Replacements in a nanobody against an SbsA Ig-like domain

The target is the SbsA Ig-like domain-containing protein of Spirosoma telluris.

Target sequence: MIGMAPFENGAQSVSTSTSVVTLRFSQKMDTRYYSFGKGPLGIESMARVKRLLGFSEDAKSFSFELEVKPNQRCQLMIGSSFRNENGDRLKPYLIDFKTID

Starting nanobody, numbered sequentially along the chain: QVQLVESGGGPVEAGGSLRLSCAASGRTLDILSMAWFRQAPGKEREFLSVLLWGADGSSIADSVKGRFTMSRDPAKITVYLQMNGLKPEDTAVYYCAATDLVILSPRSQLEEYNDWGQGTQVTVSS

The two are predicted to dock like this:
Amino acid sequence: MIGMAPFENGAQSVSTSTSVVTLRFSQKMDTRYYSFGKGPLGIESMARVKRLLGFSEDAKSFSFELEVKPNQRCQLMIGSSFRNENGDRLKPYLIDFKTID
Amino acid sequence: QVQLVESGGGPVEAGGSLRLSCAASGRTLDILSMAWFRQAPGKEREFLSVLLWGADGSSIADSVKGRFTMSRDPAKITVYLQMNGLKPEDTAVYYCAATDLVILSPRSQLEEYNDWGQGTQVTVSS
Repeated sequence: MIGMAPFENGAQSVSTSTSVVTLRFSQKMDTRYYSFGKGPLGIESMARVKRLLGFSEDAKSFSFELEVKPNQRCQLMIGSSFRNENGDRLKPYLIDFKTID
Repeated sequence: QVQLVESGGGPVEAGGSLRLSCAASGRTLDILSMAWFRQAPGKEREFLSVLLWGADGSSIADSVKGRFTMSRDPAKITVYLQMNGLKPEDTAVYYCAATDLVILSPRSQLEEYNDWGQGTQVTVSS
């Protein structure tokens, strides 16, 4: 996992107009596997995955739609179900941000 | 802890239809995905379909695409599997499963499901 867009993880001023998030990976991923879970703050703080858009053609990115509420801390765990083509599992990655508005 | 109870199985003639139900109870607030699997004698448990709870999205295995349809009733916290055009090779125990993860992969991810029902037998005679 090398990054995400359109905001950086840990951002404190994410607009509620943000709806699509893209994860970027350093390697080609096995497109058969993905999962998302709640973070340490529990289900009430979990950013809602509204729609899965899926892997890019080169299998180096994954996109999904979020539904976020204003002025809230939001978390989403990118699960270890993600893995590269060799079966090496992604280290769990916590998306953690705050919305404004 | 979530309890899952499947029903609707039984004997059916080839070409026939069945609708399976899976009712969830207990700590159902944490359910994010529900799925159907099946296991024929001597074979591994096979993924059939998954549906996101409270969001748009579903997936179905290619082997049953066009014949099986998964649906839900949020008021009853129940999912269904409508099975049409049944064949003898569909004979299996059908399992309902639930997880607190968002999963739509068409591949089996058995280890990702936390709660399982006890299964309902479907037997398709020729």

All structures and binding outcomes described here come from computation, and none has been measured.

The first mutant changes Leu32 to Ile in the nanobody's CDR1, and predicted binding is weaker. Leucine rests against the target's Ile43 and Met46, whereas isoleucine only grazes Ile43. Elsewhere, the binder's Glu111 loses its salt bridge to target Arg89. Isoleucine branches closer to the backbone, so it may fit this hydrophobic patch less well. The starting design remains the current lead.

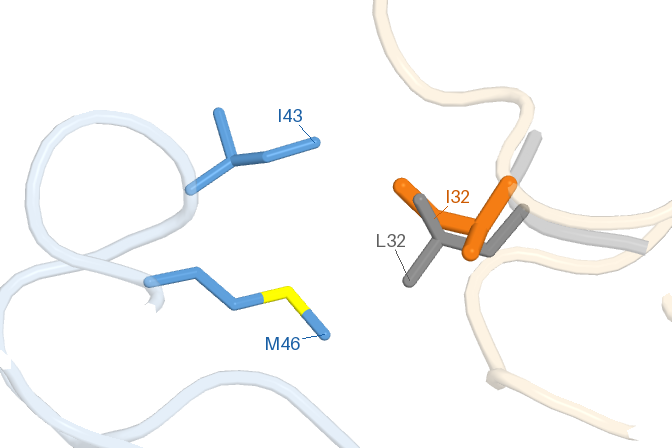
Leu32 to Ile beside target Ile43 and Met46, with the old side chain gray, the new one orange and target residues blue. In every panel, a dashed line is a polar contact in that particular model; the text goes by what most predictions agree on, which may be fewer bonds.

Ala55 to Gly, in CDR2, leaves predicted binding about the same. Alanine lightly brushes the target strand at Arg48, Val49 and Lys50, and glycine brushes only Arg48. The methyl group appears to contribute little, and the lead is unchanged.

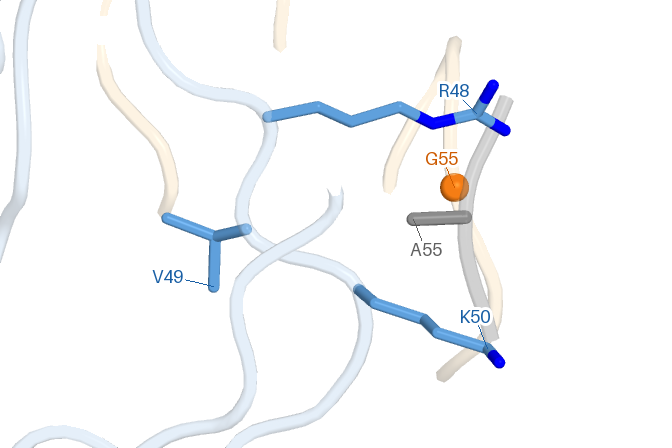
Ala55 to Gly beside target Arg48, Val49 and Lys50.

Asp30 to Trp, in CDR1, is expected to hurt. Aspartate makes only glancing contact with target Lys38 and Ile43, and with tryptophan the complex cannot be modelled with confidence. The large indole ring may be hard to accommodate, though there is no reliable structure to show this. Aspartate stays.

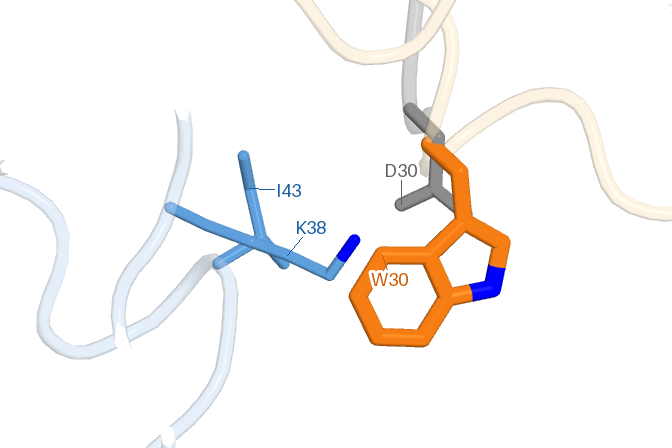
Asp30 to Trp beside target Lys38 and Ile43.

With Asp30 to Asn, predicted binding is essentially unchanged. The amide still skims target Ile43 but no longer Lys38. Since asparagine keeps aspartate's size without its charge, the charge seems dispensable here. The replacement is not carried forward.

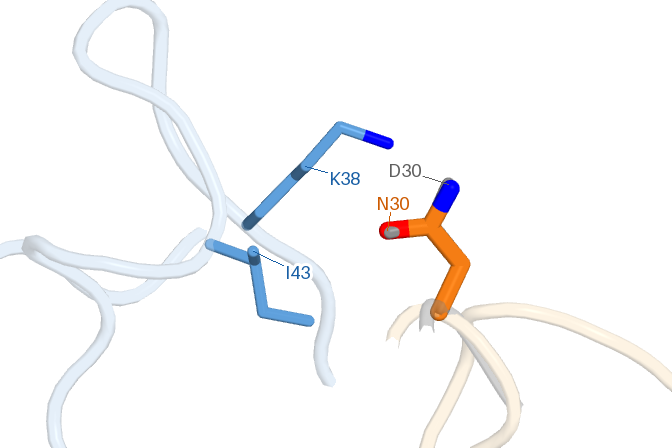
Asp30 to Asn beside target Lys38 and Ile43.

Changing Leu101 to Val in CDR3 gives weaker predicted binding. Leucine lies against target Ser35, while the valine mutant has no dependable docked arrangement. A shorter, beta-branched side chain might disturb the neighbouring Val102, whose backbone hydrogen-bonds to that of target Phe36. Leucine is retained.

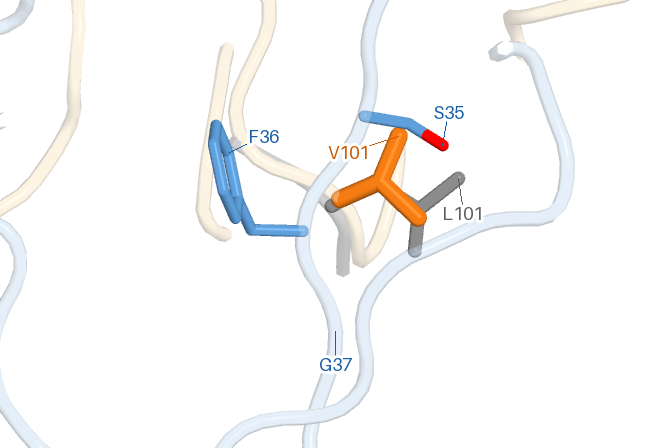
Leu101 to Val beside target Ser35, Phe36 and Gly37.

Asp56 to Ile, in CDR2, makes little difference to predicted binding. Aspartate hardly meets target Lys50, whereas the isoleucine mutant forms a backbone-to-backbone hydrogen bond with it. An added hydrogen bond need not bring a net gain, and the starting design is still the lead.

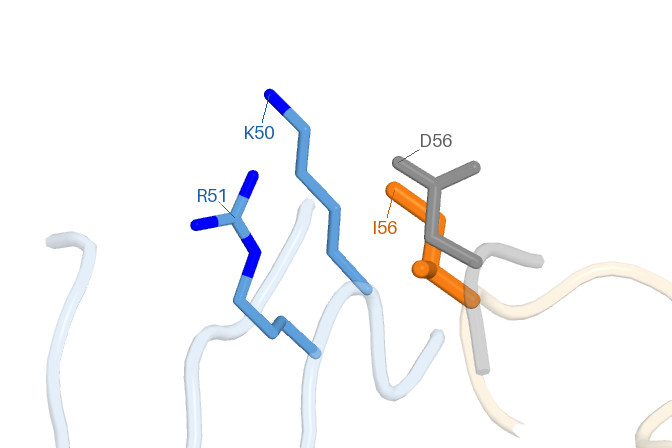
Asp56 to Ile beside target Lys50 and Arg51.

Leu104 to Gly, in CDR3, is expected to help. Leucine lies against target Tyr34 and Leu52, with a backbone hydrogen bond to Tyr34. Glycine gives up that packing but bonds to Tyr34 main chain to main chain. The binder's Asp56 gains a backbone bond with target Lys50, and its Pro106 settles against target Arg32. Meanwhile, binder Gly54 and Ser105 lose hydrogen bonds to target Arg48 and Arg32, respectively, and Leu101 eases off target Ser35.

Glycine can adopt backbone angles that are difficult for other residues, which may let CDR3 pair more comfortably with the target strand. This mutant becomes the current lead.

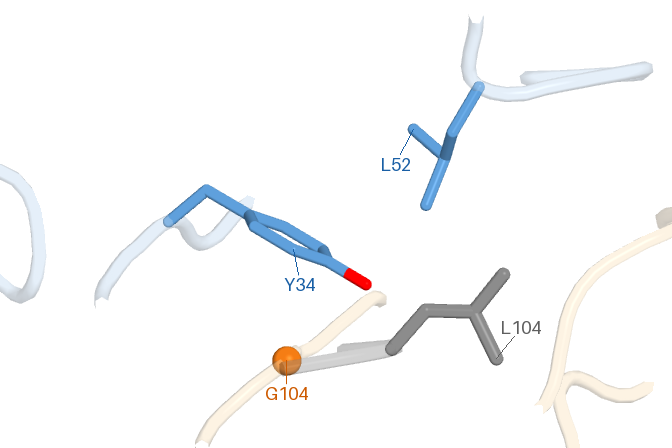
Leu104 to Gly beside target Tyr34 and Leu52.

The next mutant combines Leu29 to Ile, Ser58 to Thr and Arg107 to Asp, and predicted binding is stronger. Position 29, in CDR1, loses a faint contact with target Ile43, and position 58, in CDR2, has no lasting contact before or after. In CDR3, Arg107 sits near the like charge of target Arg32, whereas aspartate nestles against target Tyr33 and hydrogen-bonds to it. Binder Pro106 also comes to rest on Tyr33. Binder Gly54 regains its bond to target Arg48, while Ala55 and Asp56 give up their packing and backbone bond with target Lys50.

Relief of charge repulsion is a plausible explanation, but no replacement is tested alone, so none can take the credit. All three enter the current lead.

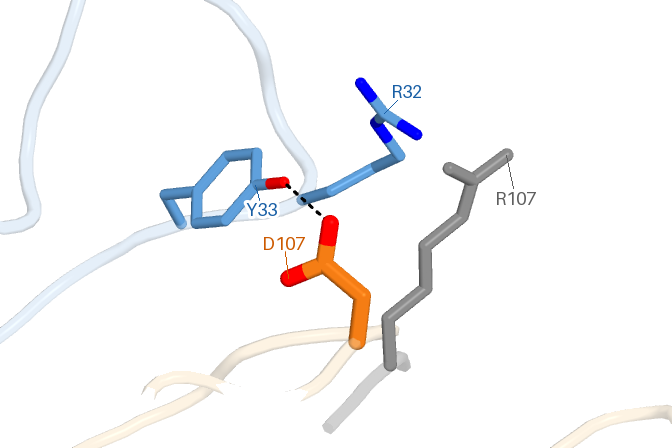
Arg107 to Asp beside target Arg32 and Tyr33.

Together, Gly54 to Asn, Leu101 to Glu and Val102 to Ile are expected to hurt. Asn54 lacks glycine's backbone bond to target Arg48 and only skims Arg48 and Val49. Glu101, like the leucine before it, touches the target strand lightly. Ile102 keeps valine's backbone bond and packing with target Phe36 and also reaches Val49. Elsewhere, binder Ile103 leaves target Ser35, and binder Gln109 loses a hydrogen bond to target Ser81. These losses may outweigh the added packing, but the cause cannot be isolated. The lead stands.

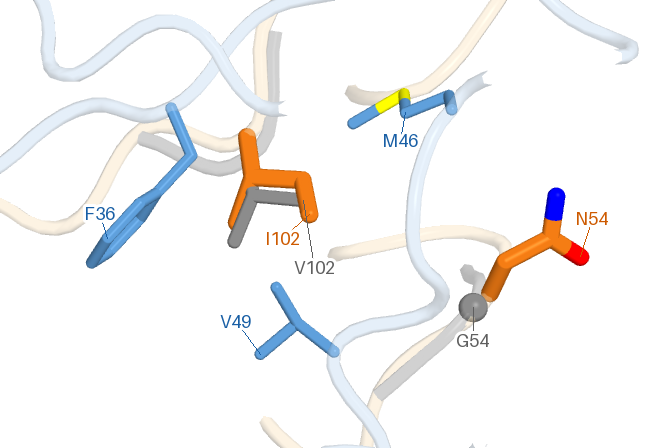
Val102 to Ile and Gly54 to Asn, with target Phe36, Met46 and Val49.

Leu101 to Glu, Ser105 to Lys and Pro106 to Lys, all in CDR3, make predicted binding much weaker. Glu101 now hydrogen-bonds to target Ser35 and lies against Phe36. However, Lys105 loses serine's contact with target Tyr33, and Lys106 merely grazes Arg32, where proline sits against both. The binder's Asp107 loses its bond to Tyr33, Ile103 leaves Ser35, and Glu112 takes over from Gln109 in bonding to target Ser81. Lysines may be poorly suited to the neighbourhood of a positive arginine, although their effect is not separated from the glutamate's. None of these replacements is kept.

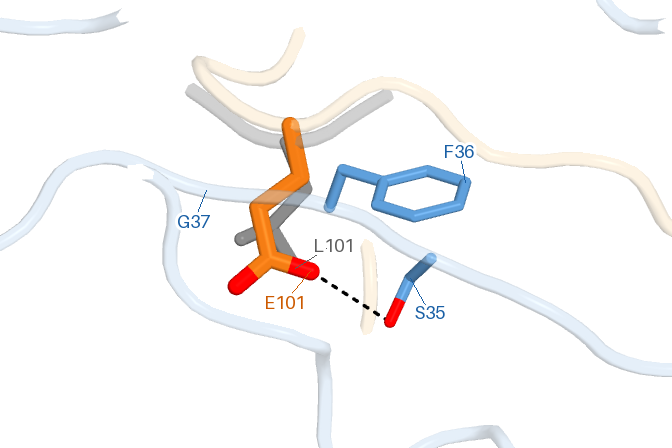
Leu101 to Glu beside target Ser35, Phe36 and Gly37.

Leu101 to Phe, Gly104 to Leu and Pro106 to Val are together expected to hurt greatly. No trustworthy complex emerges, so the new contacts are unknown. In the lead, Leu101 brushes target Phe36 and Gly37, Gly104 pairs with Tyr34, and Pro106 rests on Arg32 and Tyr33. Exchanging both a flexible glycine and a rigid proline could reshape the loop. The lead is unchanged.

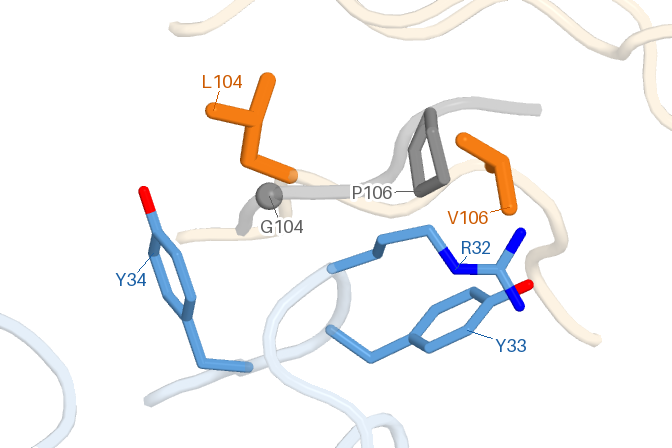
Gly104 to Leu and Pro106 to Val beside target Arg32, Tyr33 and Tyr34.

Predicted binding holds about level with Asp30 to Ser. The faint contacts with target Lys38 and Ile43 disappear, as does the bond from binder Gln109 to target Ser81. Alongside the asparagine and tryptophan results, this suggests that the position tolerates small polar residues better than bulk. The lead keeps aspartate.

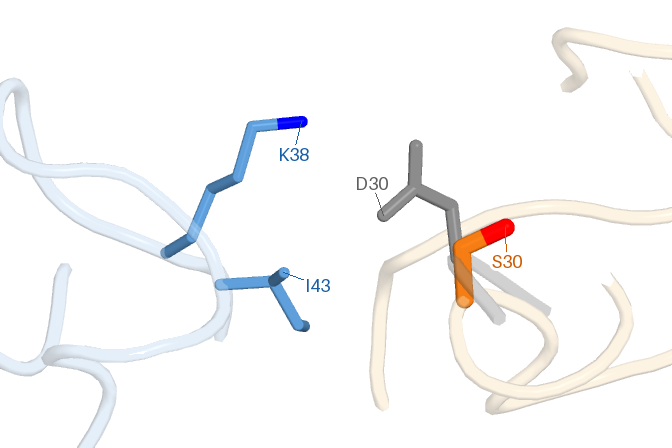
Asp30 to Ser beside target Lys38 and Ile43.

Gly104 to Leu, made alone, is expected to hurt. Leucine leans on target Tyr34, but glycine's backbone bond to that residue is lost, along with the bond from binder Gln109 to target Ser81. The two directions of this exchange agree, suggesting that main-chain pairing is worth more here than hydrophobic contact. Glycine stays.

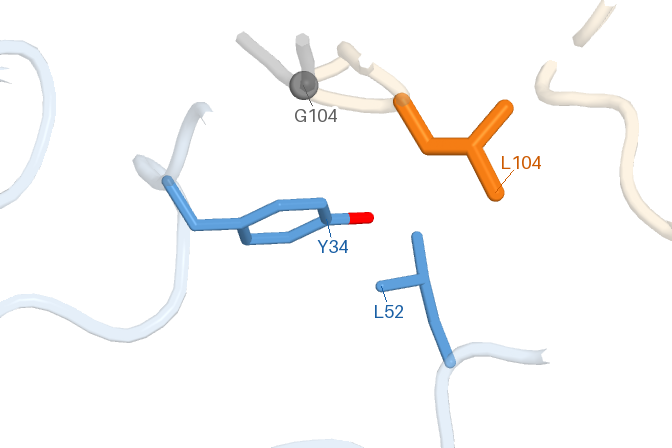
Gly104 to Leu beside target Tyr34 and Leu52.

With Leu110 to Pro, in CDR3, predicted binding is much stronger. Neither residue keeps any contact with the target. Elsewhere, the binder's Arg27 gains a salt bridge to target Glu44, while Gly54 and Gln109 lose their bonds to target Arg48 and Ser81. These changes do not readily explain so large an effect. Proline restricts the backbone and may hold CDR3 in a shape suited to the target. This mutant becomes the current lead.

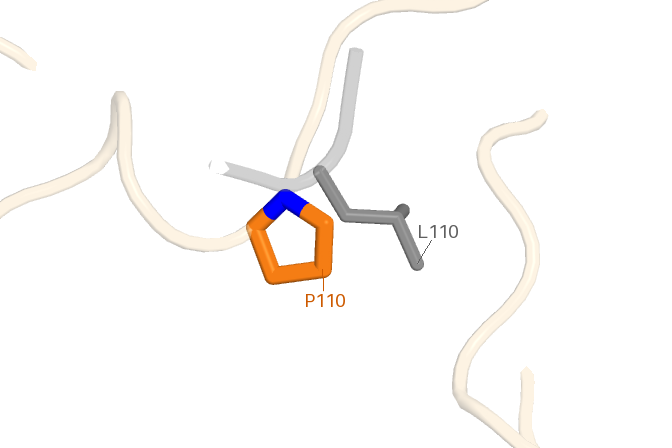
Leu110 to Pro, with no target residue near enough to be drawn.

Combining Ala55 to Glu, Leu101 to Ile and Asp107 to Met gives far weaker predicted binding, and the mutant cannot be placed reliably on the target. In the lead, Ala55 skims target Val49, Lys50 and Arg51, Leu101 skims Phe36 and Gly37, and Asp107 hydrogen-bonds to Tyr33. Methionine is a poor hydrogen-bonding partner, and isoleucine repeats the beta branching of valine at 101, but either explanation is tentative. All three are set aside.

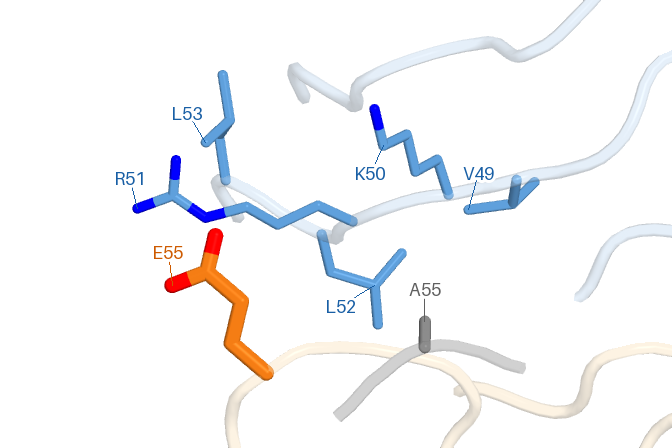
Ala55 to Glu, laid onto the earlier design's pose, beside target Val49, Lys50, Arg51, Leu52 and Leu53.

Ser105 to Asn, in CDR3, is expected to hurt. Both side chains lie against target Tyr33, so the contacts do not account for the difference. Serine is retained.

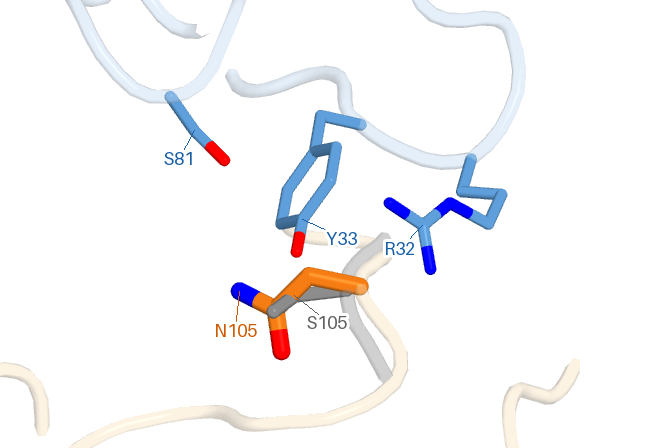
Ser105 to Asn beside target Arg32, Tyr33 and Ser81.

The best design overall carries Leu29 to Ile, Ser58 to Thr, Leu104 to Gly, Arg107 to Asp and Leu110 to Pro. Its predicted binding is far stronger than that of the starting nanobody, and its interface is modelled with confidence.

Final sequence: QVQLVESGGGPVEAGGSLRLSCAASGRTIDILSMAWFRQAPGKEREFLSVLLWGADGTSIADSVKGRFTMSRDPAKITVYLQMNGLKPEDTAVYYCAATDLVIGSPDSQPEEYNDWGQGTQVTVSS

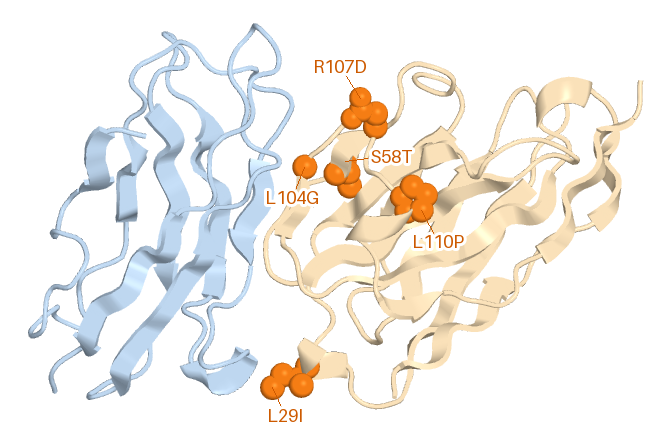
The whole final complex, with the target pale blue, the binder pale orange and side chains that differ from the start shown as orange spheres.

The predictions favor a CDR3 that pairs its backbone with the target strand, through Val102 at target Phe36 and a glycine at 104 at target Tyr34. Against the target's Arg32 and Tyr33 loop, the preferred design offers a small Ser105, a compact Pro106 and a hydrogen-bonding Asp107, supported by a proline at 110 away from the interface. Hydrophobic contact comes from binder Leu32 on target Met46 and binder Leu52 on target Tyr34 and Leu52. Binder Asp100 and Arg27 supply opposite charges for target Lys38 and Glu44.

In the binder, the predictions argue against tryptophan at 30, isoleucine at 32, leucine at 104 and asparagine at 105. Leucine is best left at 101, since every mutant that changes it has weaker predicted binding, though only valine is tested alone. Positive charge near target Arg32 also looks unfavorable, on the less certain evidence of combined replacements.